Target, a ribosomal-protein-alanine N-acetyltransferase from Alphaproteobacteria: MSTLAPPVILPADDRHLDRMMAVMRASFDPGFGEAWTTMQMAGGLSLDGNFARRAVDPSDGSGERLLGFSLSRAVLDEAELLLVAVVPLARGLGIGRGLVDQALLDSRRRGCGRMFLEVRENNHAARQLYHGCGFFDIGRRINYYSGSDGARFAAITMQRHLID

Starting design, a 92-residue minibinder: FNEYKKEISKGLFKKLYRALKKFLEKLREQTSDEEIILEGRRAFRRFDDQFFDFIDKMENMDEKEVEKLLEEFKEAMKEAAEEFLEKIERRQ

The two are predicted to dock like this:
């Protein structure tokens, strides 16, 4: 087990696309159709209103290997957390929390008063992470996600206020 | 990977961002009811889903097919946004 210095959370942009796609492919079960394609990710990274973060292992001097990333969208005074991905081998090390906390800080610095997200109802690990970051449930969309076996799942909408 | 399709995707995301911003501005002009605003956000989220499906389909299309489908998609976006705003206007 490697030394557990806190993850370094750095800005990400289109220069990191291939590395972010490697994390994407490692992080999402393809059976749910939640992973973005390279084309979708390239488009998402190109927007001025979008902001991304990458998590790097501080012991990796090259910075070439990502442990995770986030992608968020700010529109007017509202932000949306679009993606959070952490490679399986790095889960449980606080990386997801670090990415979400930084996205919240970035959103507040952009003048956003709240942040939204959607998460598949049976993604209990992610829901637990978001609750721990101060998000609360505000809504539900039925039959949004499809499993590869034909099972359907709701999407849970969560919100966090950024202005007290 | 195809640079033409990358540039089209970037342009579409910019148009989607502008459409979302304009939609939210118009919605806030029509109501301060947070439940209606959340309903509008969710309606736009369904539009996001269709947008991502369109981007995915483009990976297997030639340039002529992409441009044709792009124009159809842009028109569908406009119509859906107008229908929602008309619906909200009638509720007030």
């Amino acid at each position: 087990m490697s030394t557990l210095a806190p993850p370094v959370i750095l800005p990400a942009d289109d220069r990191h696309l291939d590395r972010m796609m490697a994390v994407m492919r490692a992080s999402f079960d393809p059976g749910f159709g939640e992973a973005w394609t390279t084309m979708q990710m390239a488009g998402g990274l190109s927007l001025d209103g979008n902001f991304a973060r990458r998590a790097v292992d501080p012991s990796d001097g090259s910075g070439e290997r990502l442990l995770g990333f986030s992608l968020s969208r700010a529109v007017l005074d509202e932000a949306e957390l679009l993606l959070v991905a952490v490679v399986p081998l790095a889960r449980g090390l606080g990386i997801g929390r670090g990415l979400v906390d930084q996205a919240l800080l970035d959103s507040r610095r952009r003048g956003c008063g709240r942040m939204f997200l959607e998460v598949r109802e049976n993604n209990h690990a992610a829901r637990q992470l978001y609750h721990g970051c101060g998000f609360f449930d505000i809504g539900r969309r039925i039959n949004y996600y499809s499993g590869s076996d034909g099972a359907r799942f709701a999407a849970i909408t969560m919100q966090r206020h950024l202005i007290d | 990977f195809n640079e033409y399709k990358k540039e089209i995707s970037k342009g579409l995301f910019k148009k989607l961002y502008r459409a979302l911003k304009k939609f939210l501005e118009k919605l806030r002009e029509q109501t301060s009811d947070e439940e209606i605003i959340l309903e509008g956000r969710r309606a736009f989220r369904r539009f996001d889903d269709q947008f991502f499906d369109f981007i995915d389909k483009m990976e297997n299309m030639d340039e002529k097919e992409v441009e044709k489908l792009l124009e159809e998609f842009k028109e569908a976006m406009k119509e859906a946004a107008e229908e929602f705003l008309e619906k909200i206007e009638r509720r007030q």

The binder lays two helices across a site of mixed chemistry. Helix 1 runs along the target's helical stretch around M39 and Q40, then past the hydrophobic L47, V75 and L76. Helix 2 crosses a charged sheet bearing target R73, E78, E80, E118 and R141, and returns toward target M39. All structures and binding outcomes here are computational estimates; none has been measured.

What happens with I55K, a replacement in helix 2?

Result: Predicted affinity falls sharply, and the starting design stays. Binder I55 rests against target M39 and Q40, whereas the lysine design cannot be placed reliably on the target. A charge is probably costly where a hydrophobic side chain covers methionine.

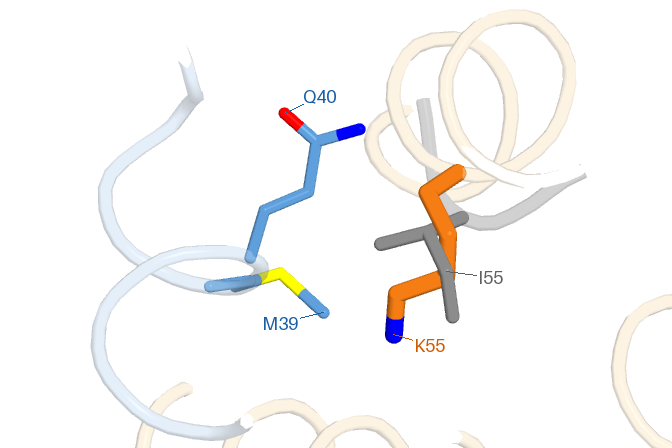
I55K beside target M39 and Q40, with the old side chain gray, the new one orange and target residues blue. Only one of the repeated predictions is pictured each time, with dashes for its possible hydrogen bonds; the discussion ignores those that don't recur across predictions.

How does the binder respond to S9Y in helix 1 together with R45D in helix 2?

Result: The predicted effect is strongly negative, and no dependable complex emerges. Binder S9 hydrogen-bonds to the backbone of target M39, and binder R45 forms salt bridges with target E80 and E118. Tyrosine may be too bulky, and aspartate may repel the glutamates, but this design cannot separate the two.

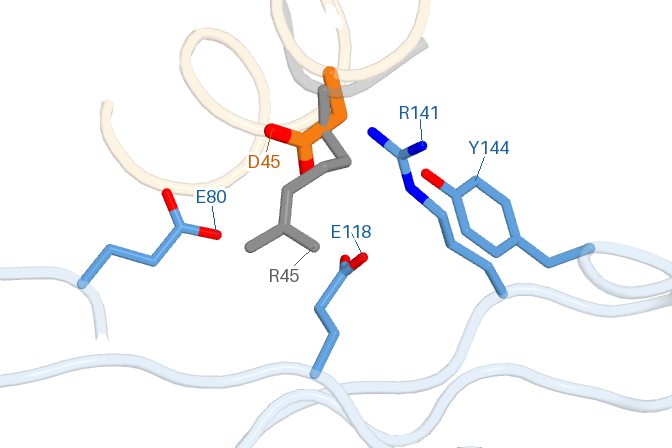
R45D with target E80, E118, R141 and Y144.

What does R45A do on its own?

Result: Predicted affinity falls steeply, leaving the binding mode uncertain. Alanine cannot pair with target E80 and E118, but it brings no opposing charge either. This suggests that the arginine itself is valuable, despite lying near the positive target R141.

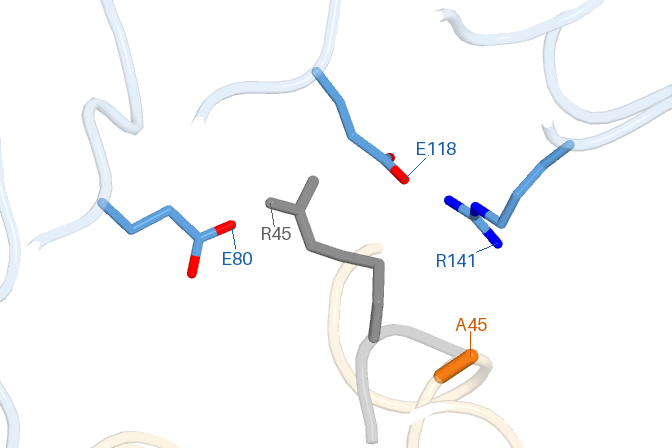
R45A, laid onto the earlier design's pose, with target E80, E118 and R141.

What follows from R42Q and R46D, both in helix 2?

Result: Predicted affinity rises, and both replacements carry forward in the best design so far. Binder R42 only grazes the target, while Q42 hydrogen-bonds to target T157 and the R140 backbone and lies against R141. Binder D46 turns a like-charge encounter with target R141 into a salt bridge. Less positive charge around that arginine plausibly helps, though neither replacement is tested alone.

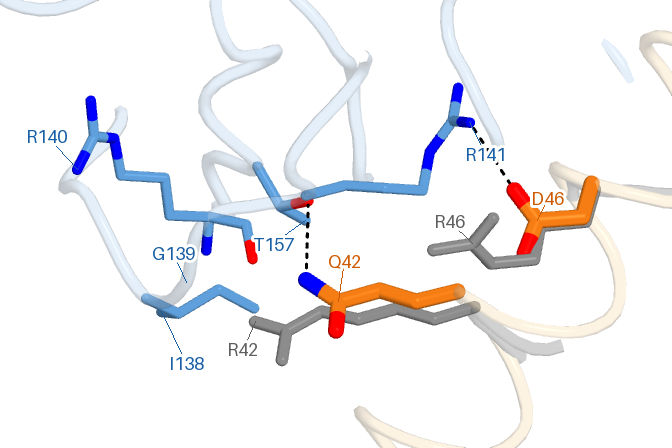
R42Q and R46D with target I138, G139, R140, R141 and T157.

How do Y17L in helix 1 and R41W in helix 2 fare?

Result: Against the best design so far, predicted affinity falls a long way. Binder L17 still touches target V75, but loses tyrosine's contact with G49 and its hydrogen bond to the A74 backbone. Binder W41 stays against target F116 and meets E80, but replaces the salt bridge to E78 with a hydrogen bond and packing. Either change could be responsible, and neither is kept.

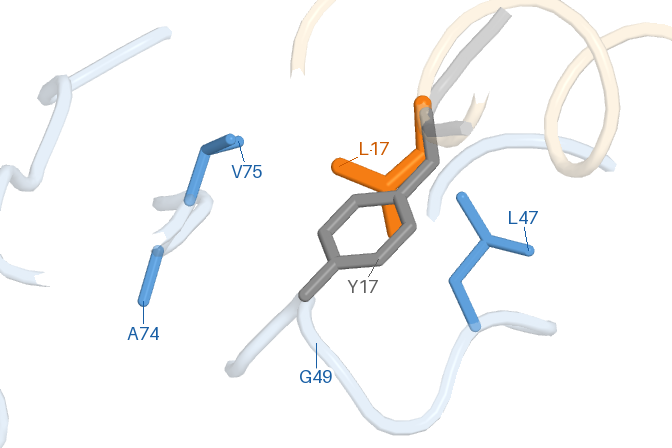
Y17L with target L47, G49, A74 and V75.

Does reversing a charge in helix 2 with D49K matter?

Result: Predicted affinity is about level, so D49 stays. Its salt bridge with target R141 gives way to a lysine that lies against target Y144 and hydrogen-bonds to its backbone. The new contacts may offset the lost one.

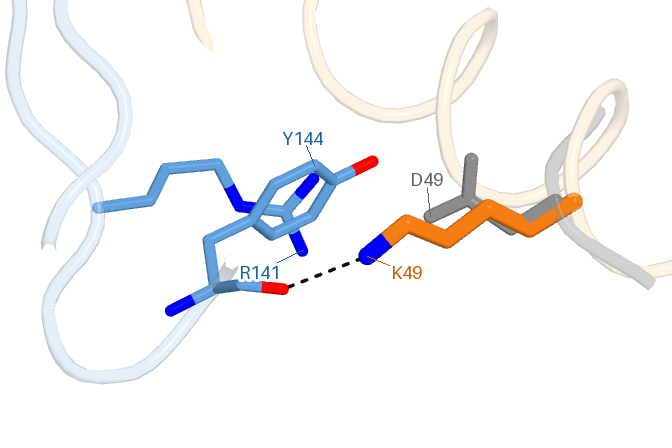
D49K with target R141 and Y144.

What comes of E59P in helix 2?

Result: The predicted effect is negative, and E59 is retained. The glutamate sits against target M39, which proline hardly reaches. Proline also lacks the backbone hydrogen a helix uses, so it may distort this segment.

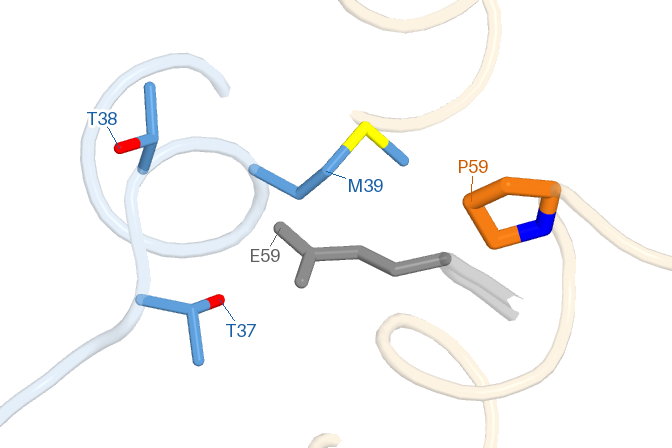
E59P with target T37, T38 and M39.

What if D56E lengthens an acidic side chain in helix 2?

Result: Predicted affinity hardly moves, and the replacement is not kept. Both side chains lean on target T37, so there seems to be room for the extra carbon, with little to gain from it.

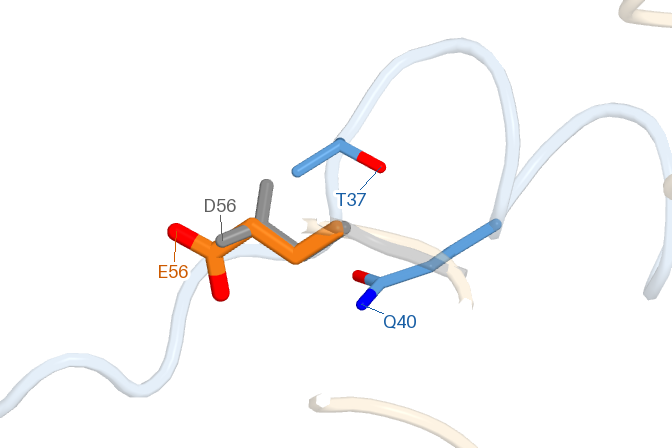
D56E with target T37 and Q40.

And if L20A in helix 1 is combined with D56F?

Result: Predicted affinity falls heavily, with no trustworthy placement of the binder. Alanine would give up much of binder L20's reach toward target R73 and V75, while phenylalanine would put a large nonpolar ring by target T37. Their separate costs are unknown.

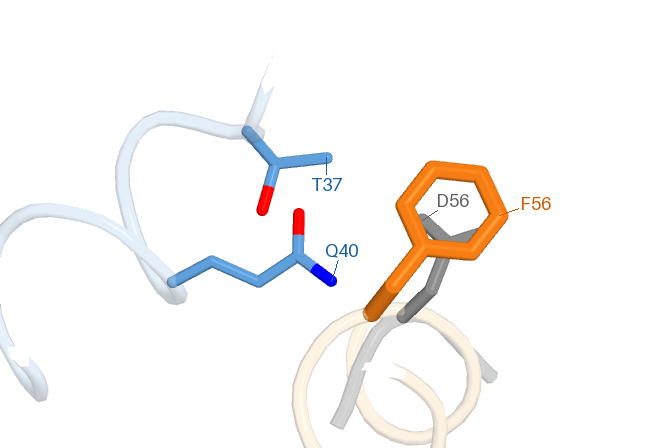
D56F with target T37 and Q40.

How does R41Y alone compare with the best design so far?

Result: Its predicted effect is negative, so R41 remains. Tyrosine keeps contact with target F116 and hydrogen-bonds to target R73 and E80, but the salt bridge to E78 disappears. Binder Q42 also loses its hydrogen bond to the target R140 backbone, as in the tryptophan design. An aromatic ring appears to be an incomplete substitute for the charge.

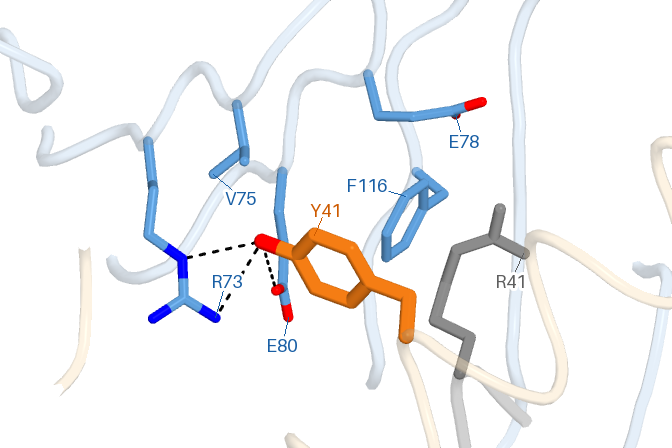
R41Y with target R73, V75, E78, E80 and F116.

What is the effect of K5I, early in helix 1?

Result: Predicted affinity falls, and K5 stays. Lysine and isoleucine both contact target M39, so the local contacts do not explain the difference. A more hydrophobic side chain is not automatically favored beside methionine.

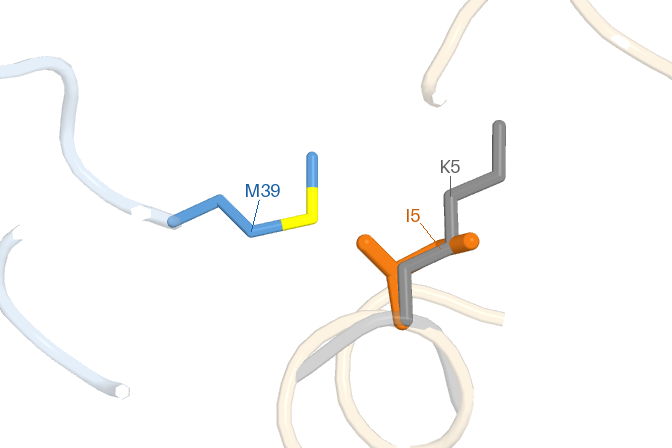
K5I with target M39.

What about K10Q in helix 1 paired with R41E?

Result: The predicted effect is large and negative, and the complex has no reliable arrangement. Binder K10 normally lies against target S46. Glutamate at binder position 41 would face target E78 with a like charge, which fits the other designs lacking this arginine, although K10Q may contribute.

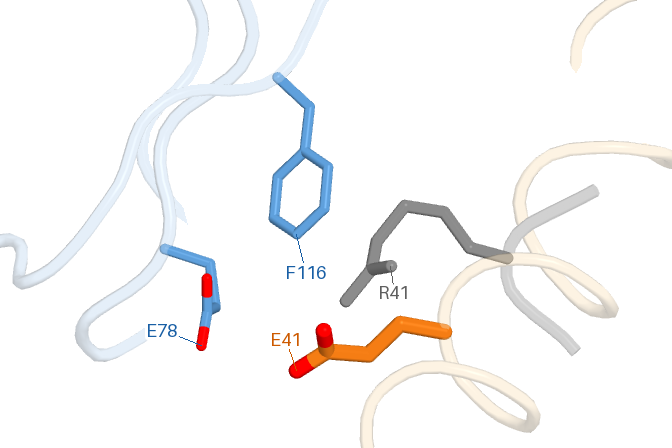
R41E with target E78 and F116.

What happens when F44V shrinks a side chain in helix 2?

Result: Predicted affinity rises, and V44 joins the best design so far. Phenylalanine has no consistent target contact, and valine only brushes target R73. Elsewhere, binder I8 meets target M39, binder S9 hydrogen-bonds to the target G43 backbone, and binder R28 reaches target L76, while binder Y17 and L20 lose some contacts. The smaller residue may let the helices settle differently.

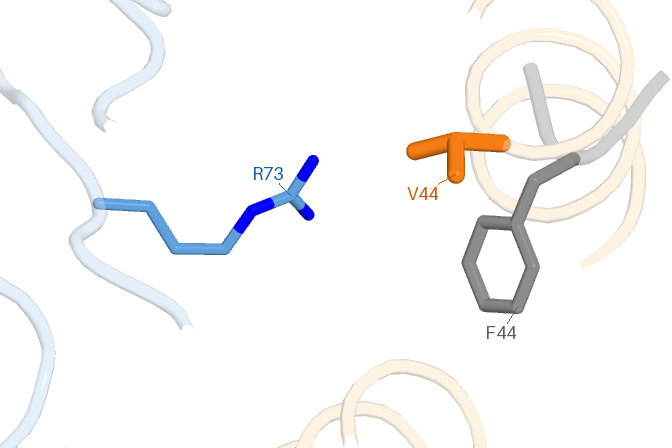
F44V with target R73.

How does F52N, further along helix 2, turn out?

Result: The predicted effect is roughly neutral, and F52 is retained. Phenylalanine's contact with target W36 is exchanged for packing and a hydrogen bond with target Q40, apparently an even trade.

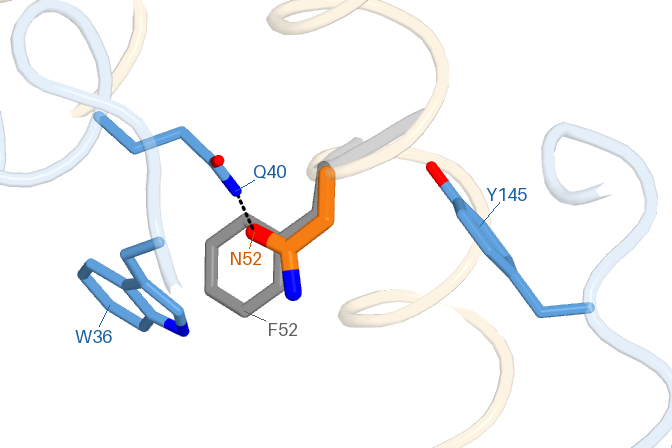
F52N with target W36, Q40 and Y145.

What do K14Y in helix 1 and D48V in helix 2 do together?

Result: Predicted affinity falls far below that of the best design so far. Binder Y14 sits against target L47, which lysine scarcely touches, but binder V48 loses aspartate's salt bridge with target R73. Contacts from binder F1, K6 and I8 also drop away. The lost bridge to R73 is a plausible cause, though it is not isolated.

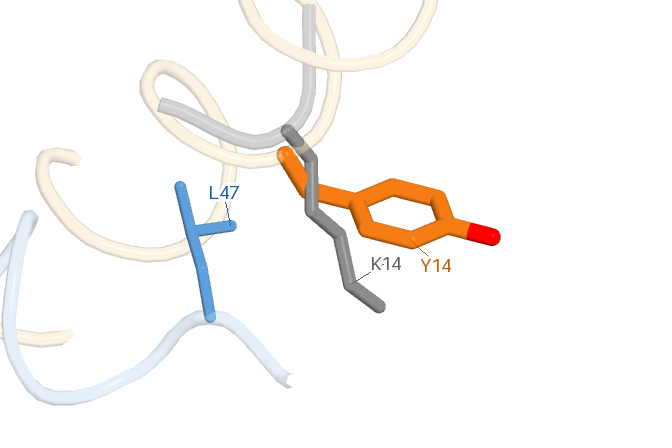
K14Y with target L47.

Where does R28I in helix 1 lead?

Result: Predicted affinity falls sharply, and no clear binding mode remains. Binder R28 touches target L76 and forms salt bridges with target D77 and E78. Isoleucine might suit the leucine, but it offers nothing to the acids, the likely reason for the loss.

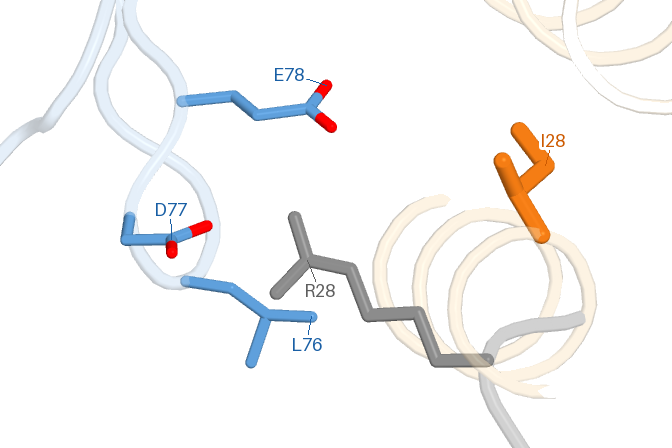
R28I, laid onto the earlier design's pose, with target L76, D77 and E78.

What does G11R in helix 1 change?

Result: The predicted effect is positive, and R11 is carried forward. Neither residue makes a lasting target contact. Elsewhere, binder L20 regains target V75, while the losses include binder D46's salt bridge to target R141, so contacts offer no clear explanation. Arginine favors a helix more than glycine does and may steady the binder.

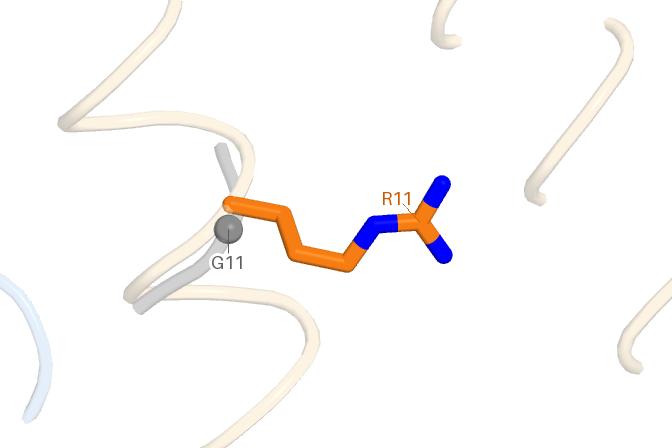
G11R, with no target residue close enough to be drawn.

What if K21R exchanges one positive residue for another in helix 1?

Result: The predicted effect is strongly negative, and the design cannot be positioned with confidence. Binder K21 lies against target V75 and L76, probably using its slender hydrocarbon stem. Arginine's broader tip may not fit there, even though the charge is unchanged.

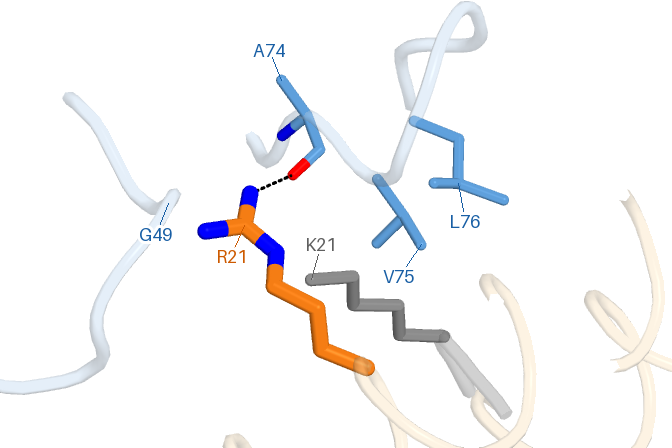
K21R with target G49, A74, V75 and L76.

The best design overall carries G11R, R42Q, F44V and R46D. Its predicted affinity is far above that of the start, and its interface is modelled with confidence.

Final sequence: FNEYKKEISKRLFKKLYRALKKFLEKLREQTSDEEIILEGRQAVRDFDDQFFDFIDKMENMDEKEVEKLLEEFKEAMKEAAEEFLEKIERRQ

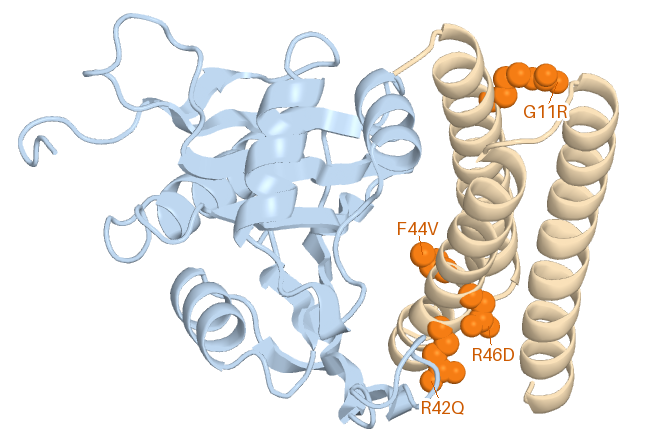
The whole final complex, with the target pale blue, the binder pale orange and side chains that differ from the start as orange spheres.

Against this target, the predictions favor a binder that matches the charges on and beside the sheet: arginine at 28 for target D77 and E78, at 41 for target E78 and E80, and at 45 for target E80 and E118. Aspartate at 48, facing target R73, has support only from a paired replacement. Near target R141, glutamine at 42 and aspartate at 46 are together preferred to arginines.

On the less charged surfaces, the predictions favor a particular fit: hydrophobic binder I55 and the long side chains of K5 and E59 around target M39, and lysine at 21 against target V75 and L76. With little direct contact, valine at 44 and arginine at 11 are also favored, perhaps through the binder's own shape. There is some freedom in helix 2, where D49K, F52N and D56E leave predicted affinity about unchanged. The changes to avoid are removing the arginines at 28, 41 or 45, or placing lysine at 55, proline at 59, isoleucine at 5 or arginine at 21.